The target is a DUF6475 domain-containing protein from Desulfovibrionaceae.

Target sequence: MDWNNIAERDVFLKRFLGLCELFGVAADEFKTELYFRALSGFSAQEVVRGIDRAVTQCRFFPKPVELLELIQGCPEDIAEVEAGKVVEAVKRVGSWKSVVFDDAVTAAVVEQGFGGWVKLCSDMTARDEKWFRKDFCRLYVSFARQNVRVTGALAGQAAIANNAHCNKYLEPVALVGNAQKAQAIFAAGSKGQGTPIAMLAGNVSKKLAVEALDG

Starting nanobody, numbered sequentially along the chain: QVQLVESGGGLVQAGGSLRLSCAASGRTLSSFSMAWFRQAPGKEREFVAAVDRDGSTHYADSVKGRFTISRDNAKNTVFLQMNSLKPEDTAVYYCAAQGIDPDSPDGWLKTYWGQGTQVTVSS

In silico complex, binder last:
């Protein structure tokens, strides 16, 4: 949300002031601005839905962090779901094909926390799954709260082999989770929005050589 | 456990063709993604081509249009048709299978490698 967008500001103010009235809390200009700043990373519609949830789910006037959780969900609960998506993608897709998750924080954890898609696939074992899930969830919560995001595809071995030649062709990708959200994340990396995974994937060629030798 | 044996390598002149075969034993390949890698002397092993379980194929740019990967699940075999060979294609070619192996105590996703077959392209 942008304070200078009158339509977005007015939608927020209507709902926020309504919430204040419902809970018997005085709305002052300073408090209202702080709540707007805390929620500015979301669309006006997302914020409205979060405030509407607060009407039925809060016993007391929600703090900014409580509204954030109503909008996006608790990061700890989301992390468990996302860890499961990663484990399933390792099993279903494998390391040779590129993957796009429907969550840019998940992509950031895989790329920055586990050294990329290929390395994660080669390191994943049944013995280590419980440990992986704990580490993934810890990093996910940290990255979500610090707003660490990665867009585009997480490169598989085929895409890494082609990356040095400035591809003229789209590599096939596996979409994981909600297909529309995953496609939007893929498109954002193609337009240079956020950190493009393709630039980061150029360093994974050494990891492919190590994986192949470990065989 | 999966055992992979490559064959069909040899010496060929530039512009020539070879067909590599990879026969699998121990398990059916139908549940594995299959690939060819190659390693030239003094260089790292590099990806060449892959075929997924659903028949989708992927190629390194250096071999697109010249190489064709295929699989015959009934024969438990993977092929690499190599046309218009260049001296730069000289390497040991390795077959690989990647998938879930329920008999492996150490991992869900395992990569199995063949012993390799030498391909030499003379100028």
């Amino acid at each position: 949300m942008d304070w200078n967008n009158i339509a977005e500001r007015d939608v927020f103010l209507k709902r926020f002031l309504g919430l204040c009235e419902l809970f018997g809390v005085a709305a002052d200009e300073f408090k209202t601005e702080l709540y707007f700043r805390a929620l500015s990373g979301f669309s006006a519609q997302e914020v409205v839905r979060g405030i509407d949830r607060a009407v039925t789910q809060c016993r007391f006037f929600p703090k900014p962090v409580e509204l954030l959780e109503l909008i996006q969900g608790c990061p700890e609960d989301i992390a468990e779901v996302e860890a499961g998506k990663v484990v399933e993608a390792v099993k279903r897709v494998g390391s040779w094909k590129s993957v796009v998750f429907d969550d840019a924080v998940t992509a950031a954890v895989v790329e920055q926390g586990f050294g990329g898609w290929v390395k994660l696939c080669s390191d994943m074992t049944a013995r280590d799954e419980k440990w992986f899930r704990k580490d993934f969830c810890r990093l996910y919560v940290s990255f979500a709260r610090q707003n660490v995001r990665v867009t585009g595809a997480l490169a598989g071995q085929a895409a890494i082999a082609n990356n040095a030649h400035c591809n003229k062709y789209l590599e096939p990708v596996a979409l994981v989770g909600n297909a529309q959200k995953a496609q939007a994340i893929f498109a954002a990396g193609s337009k240079g929005q956020g950190t493009p995974i393709a630039m980061l994937a150029g360093n994974v060629s050494k990891k492919l050589a190590v994986e192949a030798l470990d065989g | 456990q999966v055992q992979l044996v490559e064959s069909g390598g040899g010496l060929v002149q530039a512009g020539g063709s070879l067909r590599l075969s990879c026969a699998a034993s121990g398990r059916t390949l139908s549940s594995f993604s299959m690939a060819w890698f190659r390693q030239a002397p003094g260089k790292e092993r590099e990806f060449v081509a892959a075929v997924d379980r659903d028949g989708s194929t992927h190629y390194a740019d250096s071999v697109k249009g010249r190489f064709t990967i295929s699989r015959d699940n009934a024969k438990n075999t993977v092929f690499l048709q190599m046309n218009s060979l260049k001296p730069e294609d000289t390497a040991v070619y390795y077959c690989a299978a990647q998938g879930i192996d329920p008999d492996s105590p150490d991992g869900w996703l395992k990569t199995y490698w063949g012993q390799g077959t030498q391909v030499t392209v003379s100028s």

All structures and binding changes here are computed predictions, not measurements.

The first mutant, S33V in CDR1, has much lower predicted affinity than its parent, the starting nanobody. The serine rests against target W96, whereas the valine mutant finds no reliable binding pose. A branched, nonpolar side chain may fit poorly at this spot beside the indole ring.

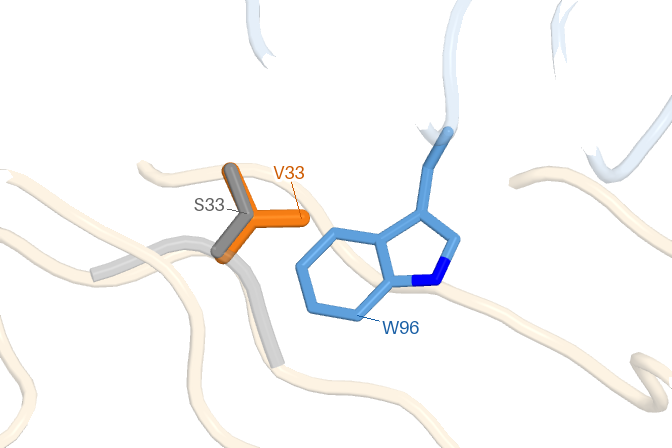
S33V beside target W96, with the old side chain in gray, the new one in orange and target residues in blue. The close-ups each come from a single predicted structure, whose polar contacts are dashed; the text counts only contacts that most of the models share.

Y59S+A96D+L109F also lowers predicted affinity sharply. In the parent, the backbone of Y59 in CDR2 hydrogen-bonds to target N162, while A96 and L109 in CDR3 touch target W96 and V90, respectively. The mutant cannot be placed with confidence. Burying a charge against the tryptophan could be costly, but no substitution is tested alone.

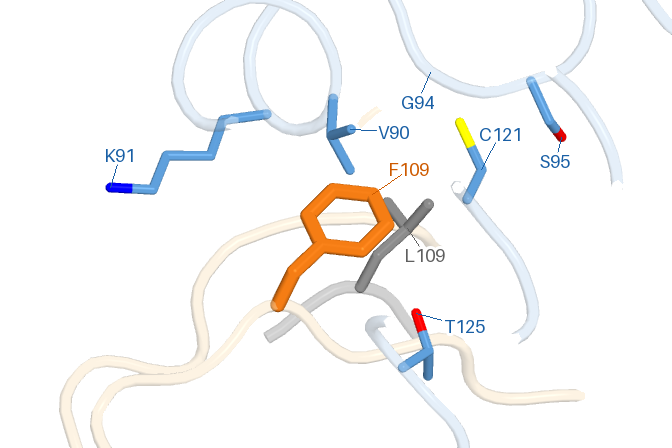
L109F among target V90, K91, G94 and C121.

With S33R+Y59F+Q98L, predicted affinity is far lower, again without a dependable pose. The parent's Q98, in CDR3, hydrogen-bonds to target S95 and lies against W96. Leucine cannot make those side-chain bonds, and a long arginine at binder position 33 may crowd the same tryptophan.

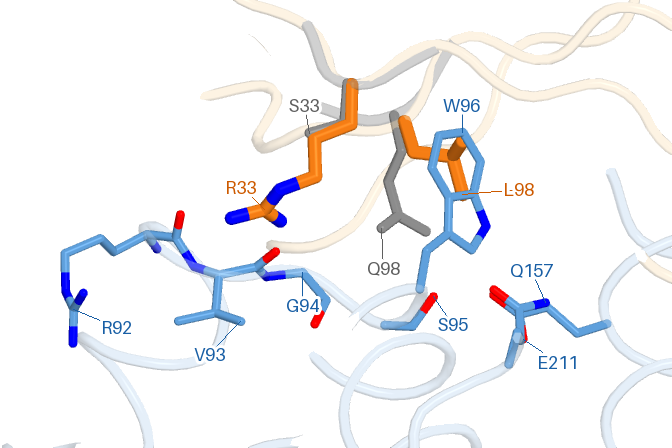
S33R and Q98L laid onto the parent's pose, near target S95 and W96.

M34F+A50I+T111L leaves predicted affinity about the same. Binder positions 34 and 111 only graze target W96 before and after, while I50 in CDR2 now presses against it. However, the pose shifts, and binder R53, H58 and L109 lose contacts with target R92, K97 and V90, respectively. The gain and losses may cancel, and the parent is kept.

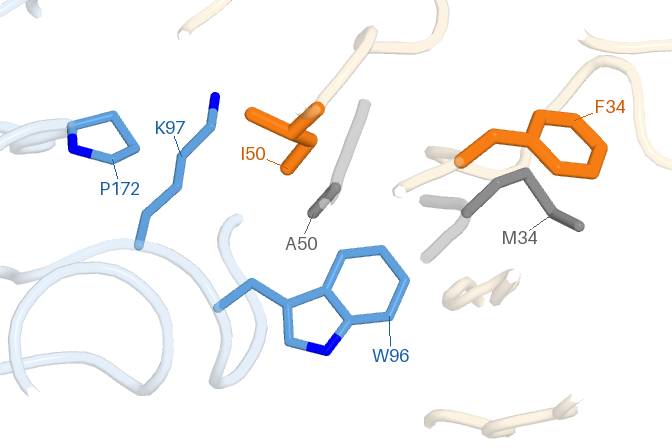
A50I and M34F near target W96, K97 and P172.

Predicted affinity falls steeply for Y59H+Q98K+D106A, which yields no trustworthy pose. D106 in CDR3 only brushes target A126, so it has little direct contact to lose. Lysine at binder position 98 brings a charge where a neutral amide bonded to target S95, a possible cause, though the Y59 replacement could matter too.

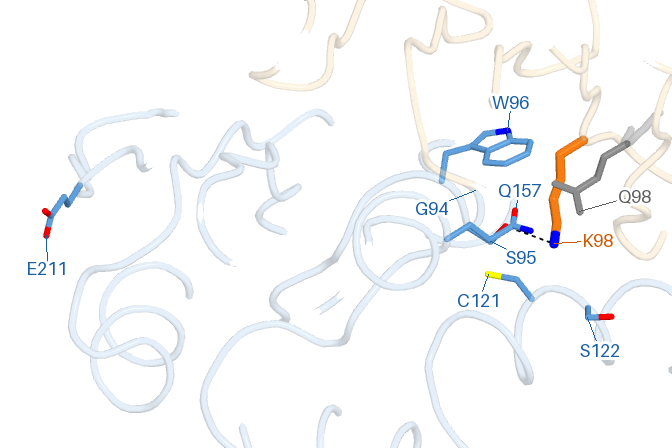
Q98K near target G94, S95 and W96.

A50V+D106Y+L109I gives much lower predicted affinity as well. The parent's A50 and D106 sit at the fringes of target W96 and A126, and its L109 meets target V90. Isoleucine branches closer to the backbone than leucine and may fit differently, but without a credible pose the cause stays unresolved.

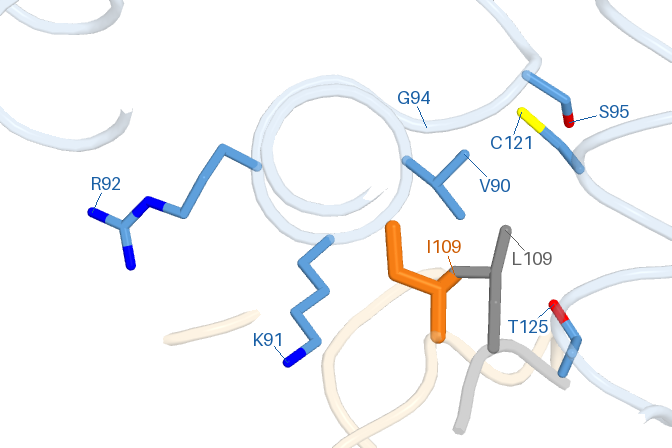
L109I near target V90, K91 and G94.

For H58F in CDR2, predicted affinity is much higher. The histidine lies against target K97 and P172, while the phenylalanine contacts W96, K97 and A158. Its nonpolar ring probably suits a surface made of tryptophan, alanine and the hydrocarbon stem of lysine. Elsewhere, binder W108 gains a hydrogen bond to the backbone of target M124, and binder F47 loses touch with target A161. This mutant becomes the parent.

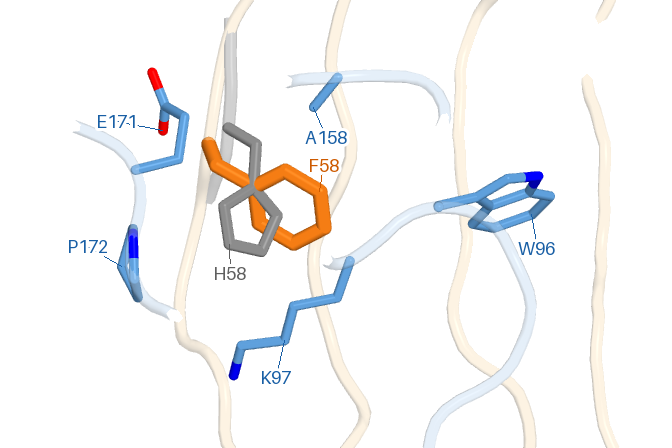
H58F with target W96, K97, A158 and P172.

K110Q in CDR3 makes essentially no difference to predicted affinity. Neither side chain has a lasting contact with the target, so the lost charge seems unimportant. The substitution is not retained.

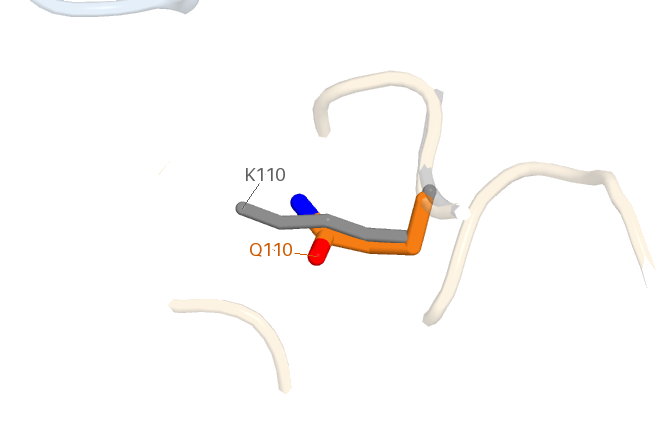
K110Q, with the old binder laid onto the new pose and no target residue close enough to draw.

I100V+W108Q+L109F, all in CDR3, raises predicted affinity. V100 keeps the isoleucine's contact with target K91. Q108 gives up the tryptophan's broad footprint, which includes target V90, K91, M124 and T125, and has no stable contact in this model. F109, however, extends the leucine's reach from target V90 and G94 to K91, C121 and T125, and the backbone of binder G107 gains a hydrogen bond to K91.

The phenylalanine may be taking over space vacated by the tryptophan. That could help explain why L109F fared differently in the earlier mutant that kept W108, although the other substitutions differed too. All three are carried forward.

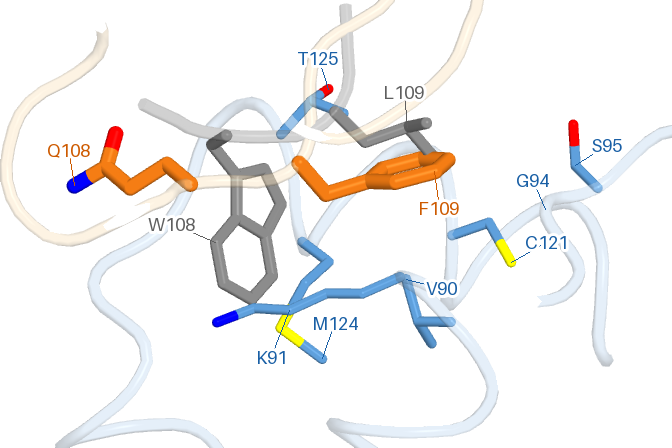
L109F and W108Q near target V90, K91, C121, M124 and T125.

Predicted affinity is higher again with S33D+S56Y+T111V, the next parent. In CDR2, S56 only skims target K97, whereas Y56 reaches P172 and I197, nonpolar partners well suited to an aromatic ring. D33 stays against target W96, so this position accepts a short polar side chain other than serine, and V111 remains marginal to target T125. Binder D52 and R53 gain packing against target K97 and R92, respectively, while binder Q98 loses one of its bonds to S95. The tyrosine is a plausible contributor, but its effect is not isolated.

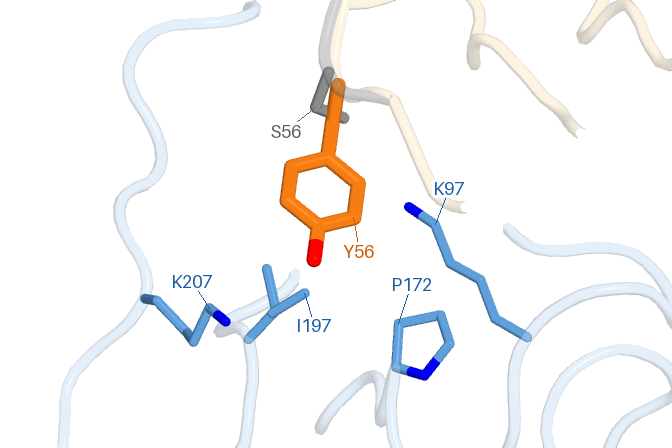
S56Y near target K97, P172 and I197, with the old binder laid onto the new pose.

R53K+G107V+F109W has far lower predicted affinity. In this parent, R53 of CDR2 packs against target R92 despite their like charges and hydrogen-bonds to the backbone of K91; the shorter lysine does neither. V107 loses the glycine's backbone bond to K91, perhaps because the loop needs glycine's flexibility. W109, though larger than phenylalanine, no longer meets target V90 or C121. Binder Q98 also loses its bond to the target S95 backbone.

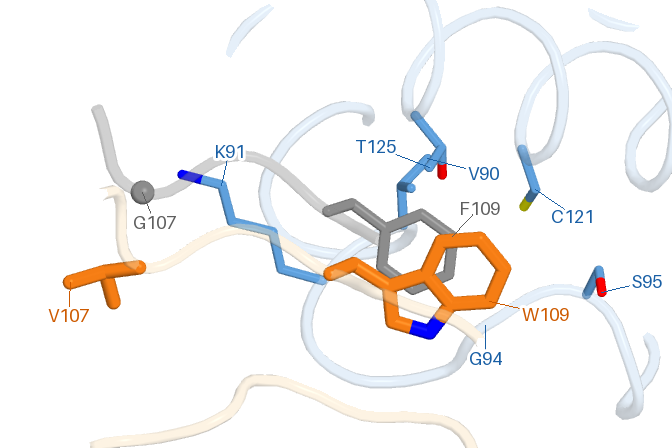
F109W and G107V near target V90, K91, C121 and T125.

Predicted affinity hardly moves with D54N in CDR2. The aspartate has only a glancing contact with target N203, and the asparagine an equally faint one with D214, suggesting a peripheral position. Binder Y56 slips off target I197 without evident cost. The parent stays.

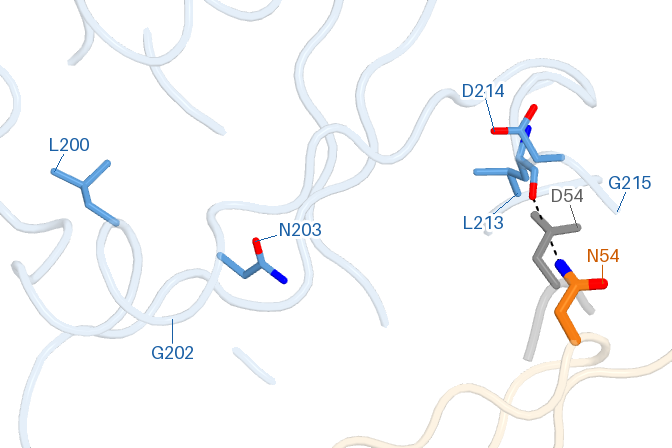
D54N near target N203 and D214.

M34S in CDR1 is likewise neutral for predicted affinity and is not kept. Both side chains scarcely reach target W96, which may be why size matters little. Binder F47 gains contact with target Q157, while Y56 again leaves I197.

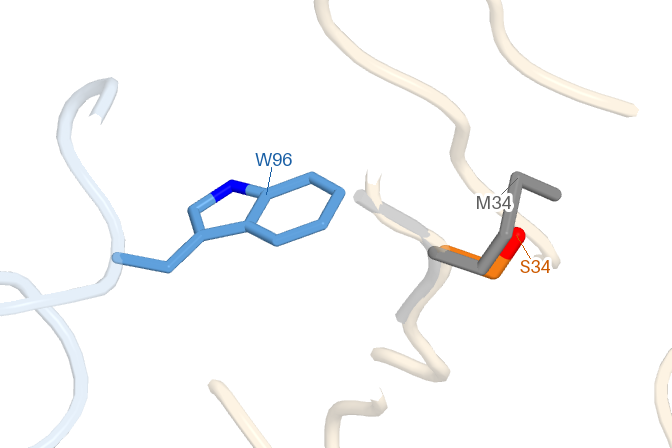
M34S near target W96.

D33S+D52E+D54Y brings a large drop in predicted affinity. The parent's D52, in CDR2, forms a salt bridge with target K97. The mutant adopts a different pose, in which E52 bonds to target S95 instead, S33 hydrogen-bonds to W96, and Y54 has no consistent partner. Glutamate keeps the charge, but its extra length may spoil the salt bridge's geometry. Reverting position 33 or enlarging position 54 could also contribute.

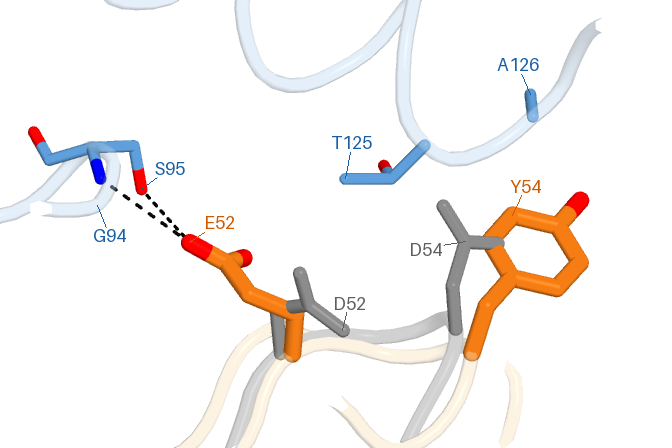
D54Y and D52E near target G94, S95, T125 and A126, with the old binder laid onto the new pose.

For Y56R+Q108Y+F109L, predicted affinity is much lower. R56 trades the tyrosine's packing on target P172 and I197 for a position near the like-charged K97. Q108, which in the current parent hydrogen-bonds to the backbones of target M124 and R127, becomes a tyrosine that spreads over V90, K91 and M124 to A126 and bonds to E129. L109 retains only target K91. The pose shifts, and binder R53 loses its hold on target K91 and R92. The tyrosine's added contacts apparently do not offset these losses.

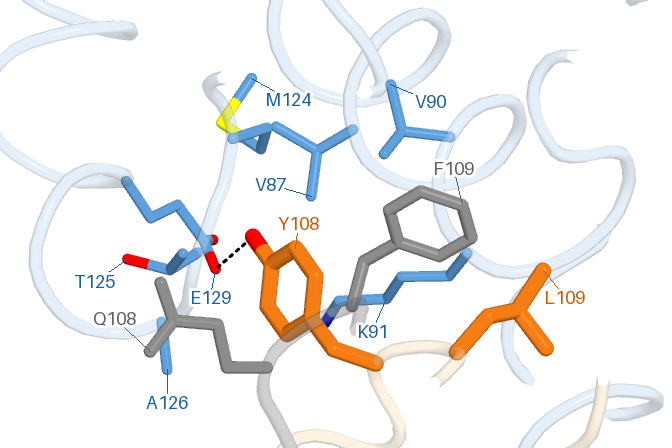
Q108Y and F109L near target V90, K91, M124, T125 and E129.

K110Q, made on the current parent, again leaves predicted affinity about level. Where the lysine only brushes target T125, the glutamine hydrogen-bonds to its backbone, as does binder Q108, while Y56 loses target I197. Such bonds may gain little over bonds to water, and the parent is retained.

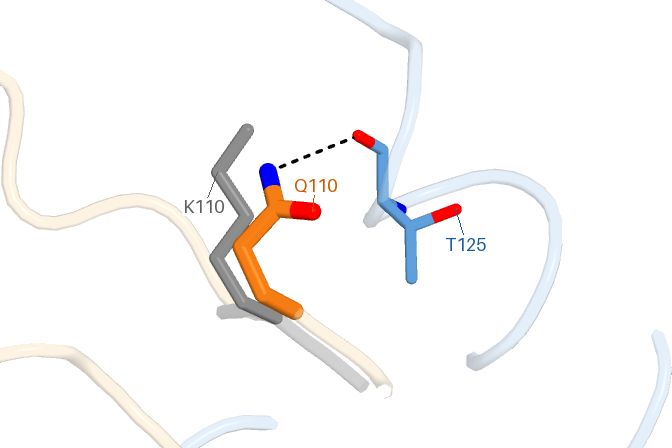
K110Q beside target T125.

The best design carries S33D+S56Y+H58F+I100V+W108Q+L109F+T111V. Its predicted affinity is much higher than the starting nanobody's, and its interface is modelled with confidence.

Final sequence: QVQLVESGGGLVQAGGSLRLSCAASGRTLSSFDMAWFRQAPGKEREFVAAVDRDGYTFYADSVKGRFTISRDNAKNTVFLQMNSLKPEDTAVYYCAAQGVDPDSPDGQFKVYWGQGTQVTVSS

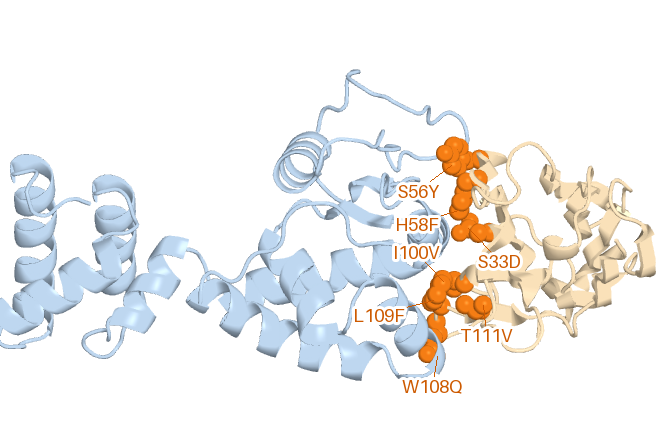
The final complex, with the target in pale blue, the binder in pale orange and side chains that differ from the start as orange spheres.

The predictions favor a binder that surrounds target W96 with small residues at positions 35 and 96, a short polar one at 33, phenylalanines at 37 and 58, and a glutamine at 98 that bonds to the nearby target backbone. F58 has the clearest support, because it raises predicted affinity on its own. In CDR2, they also favor D52 paired with target K97, R53 against K91 and R92, and an aromatic Y56 over P172. Framework F47 and D61 hold target A158 and N162, though neither was varied. In CDR3, the preferred arrangement is V100 and G107 at target K91, with Q108 beside an F109 that fills the patch around V90 and C121.

The predictions disfavor valine at binder position 33. With less certainty, because the substitutions came in groups, they also argue against replacing Y59, Q98 or G107, lengthening D52, shortening R53, placing positive charge at 33 or 56, or resizing F109. The single substitutions tried at peripheral positions 34, 54 and 110 offer no predicted gain.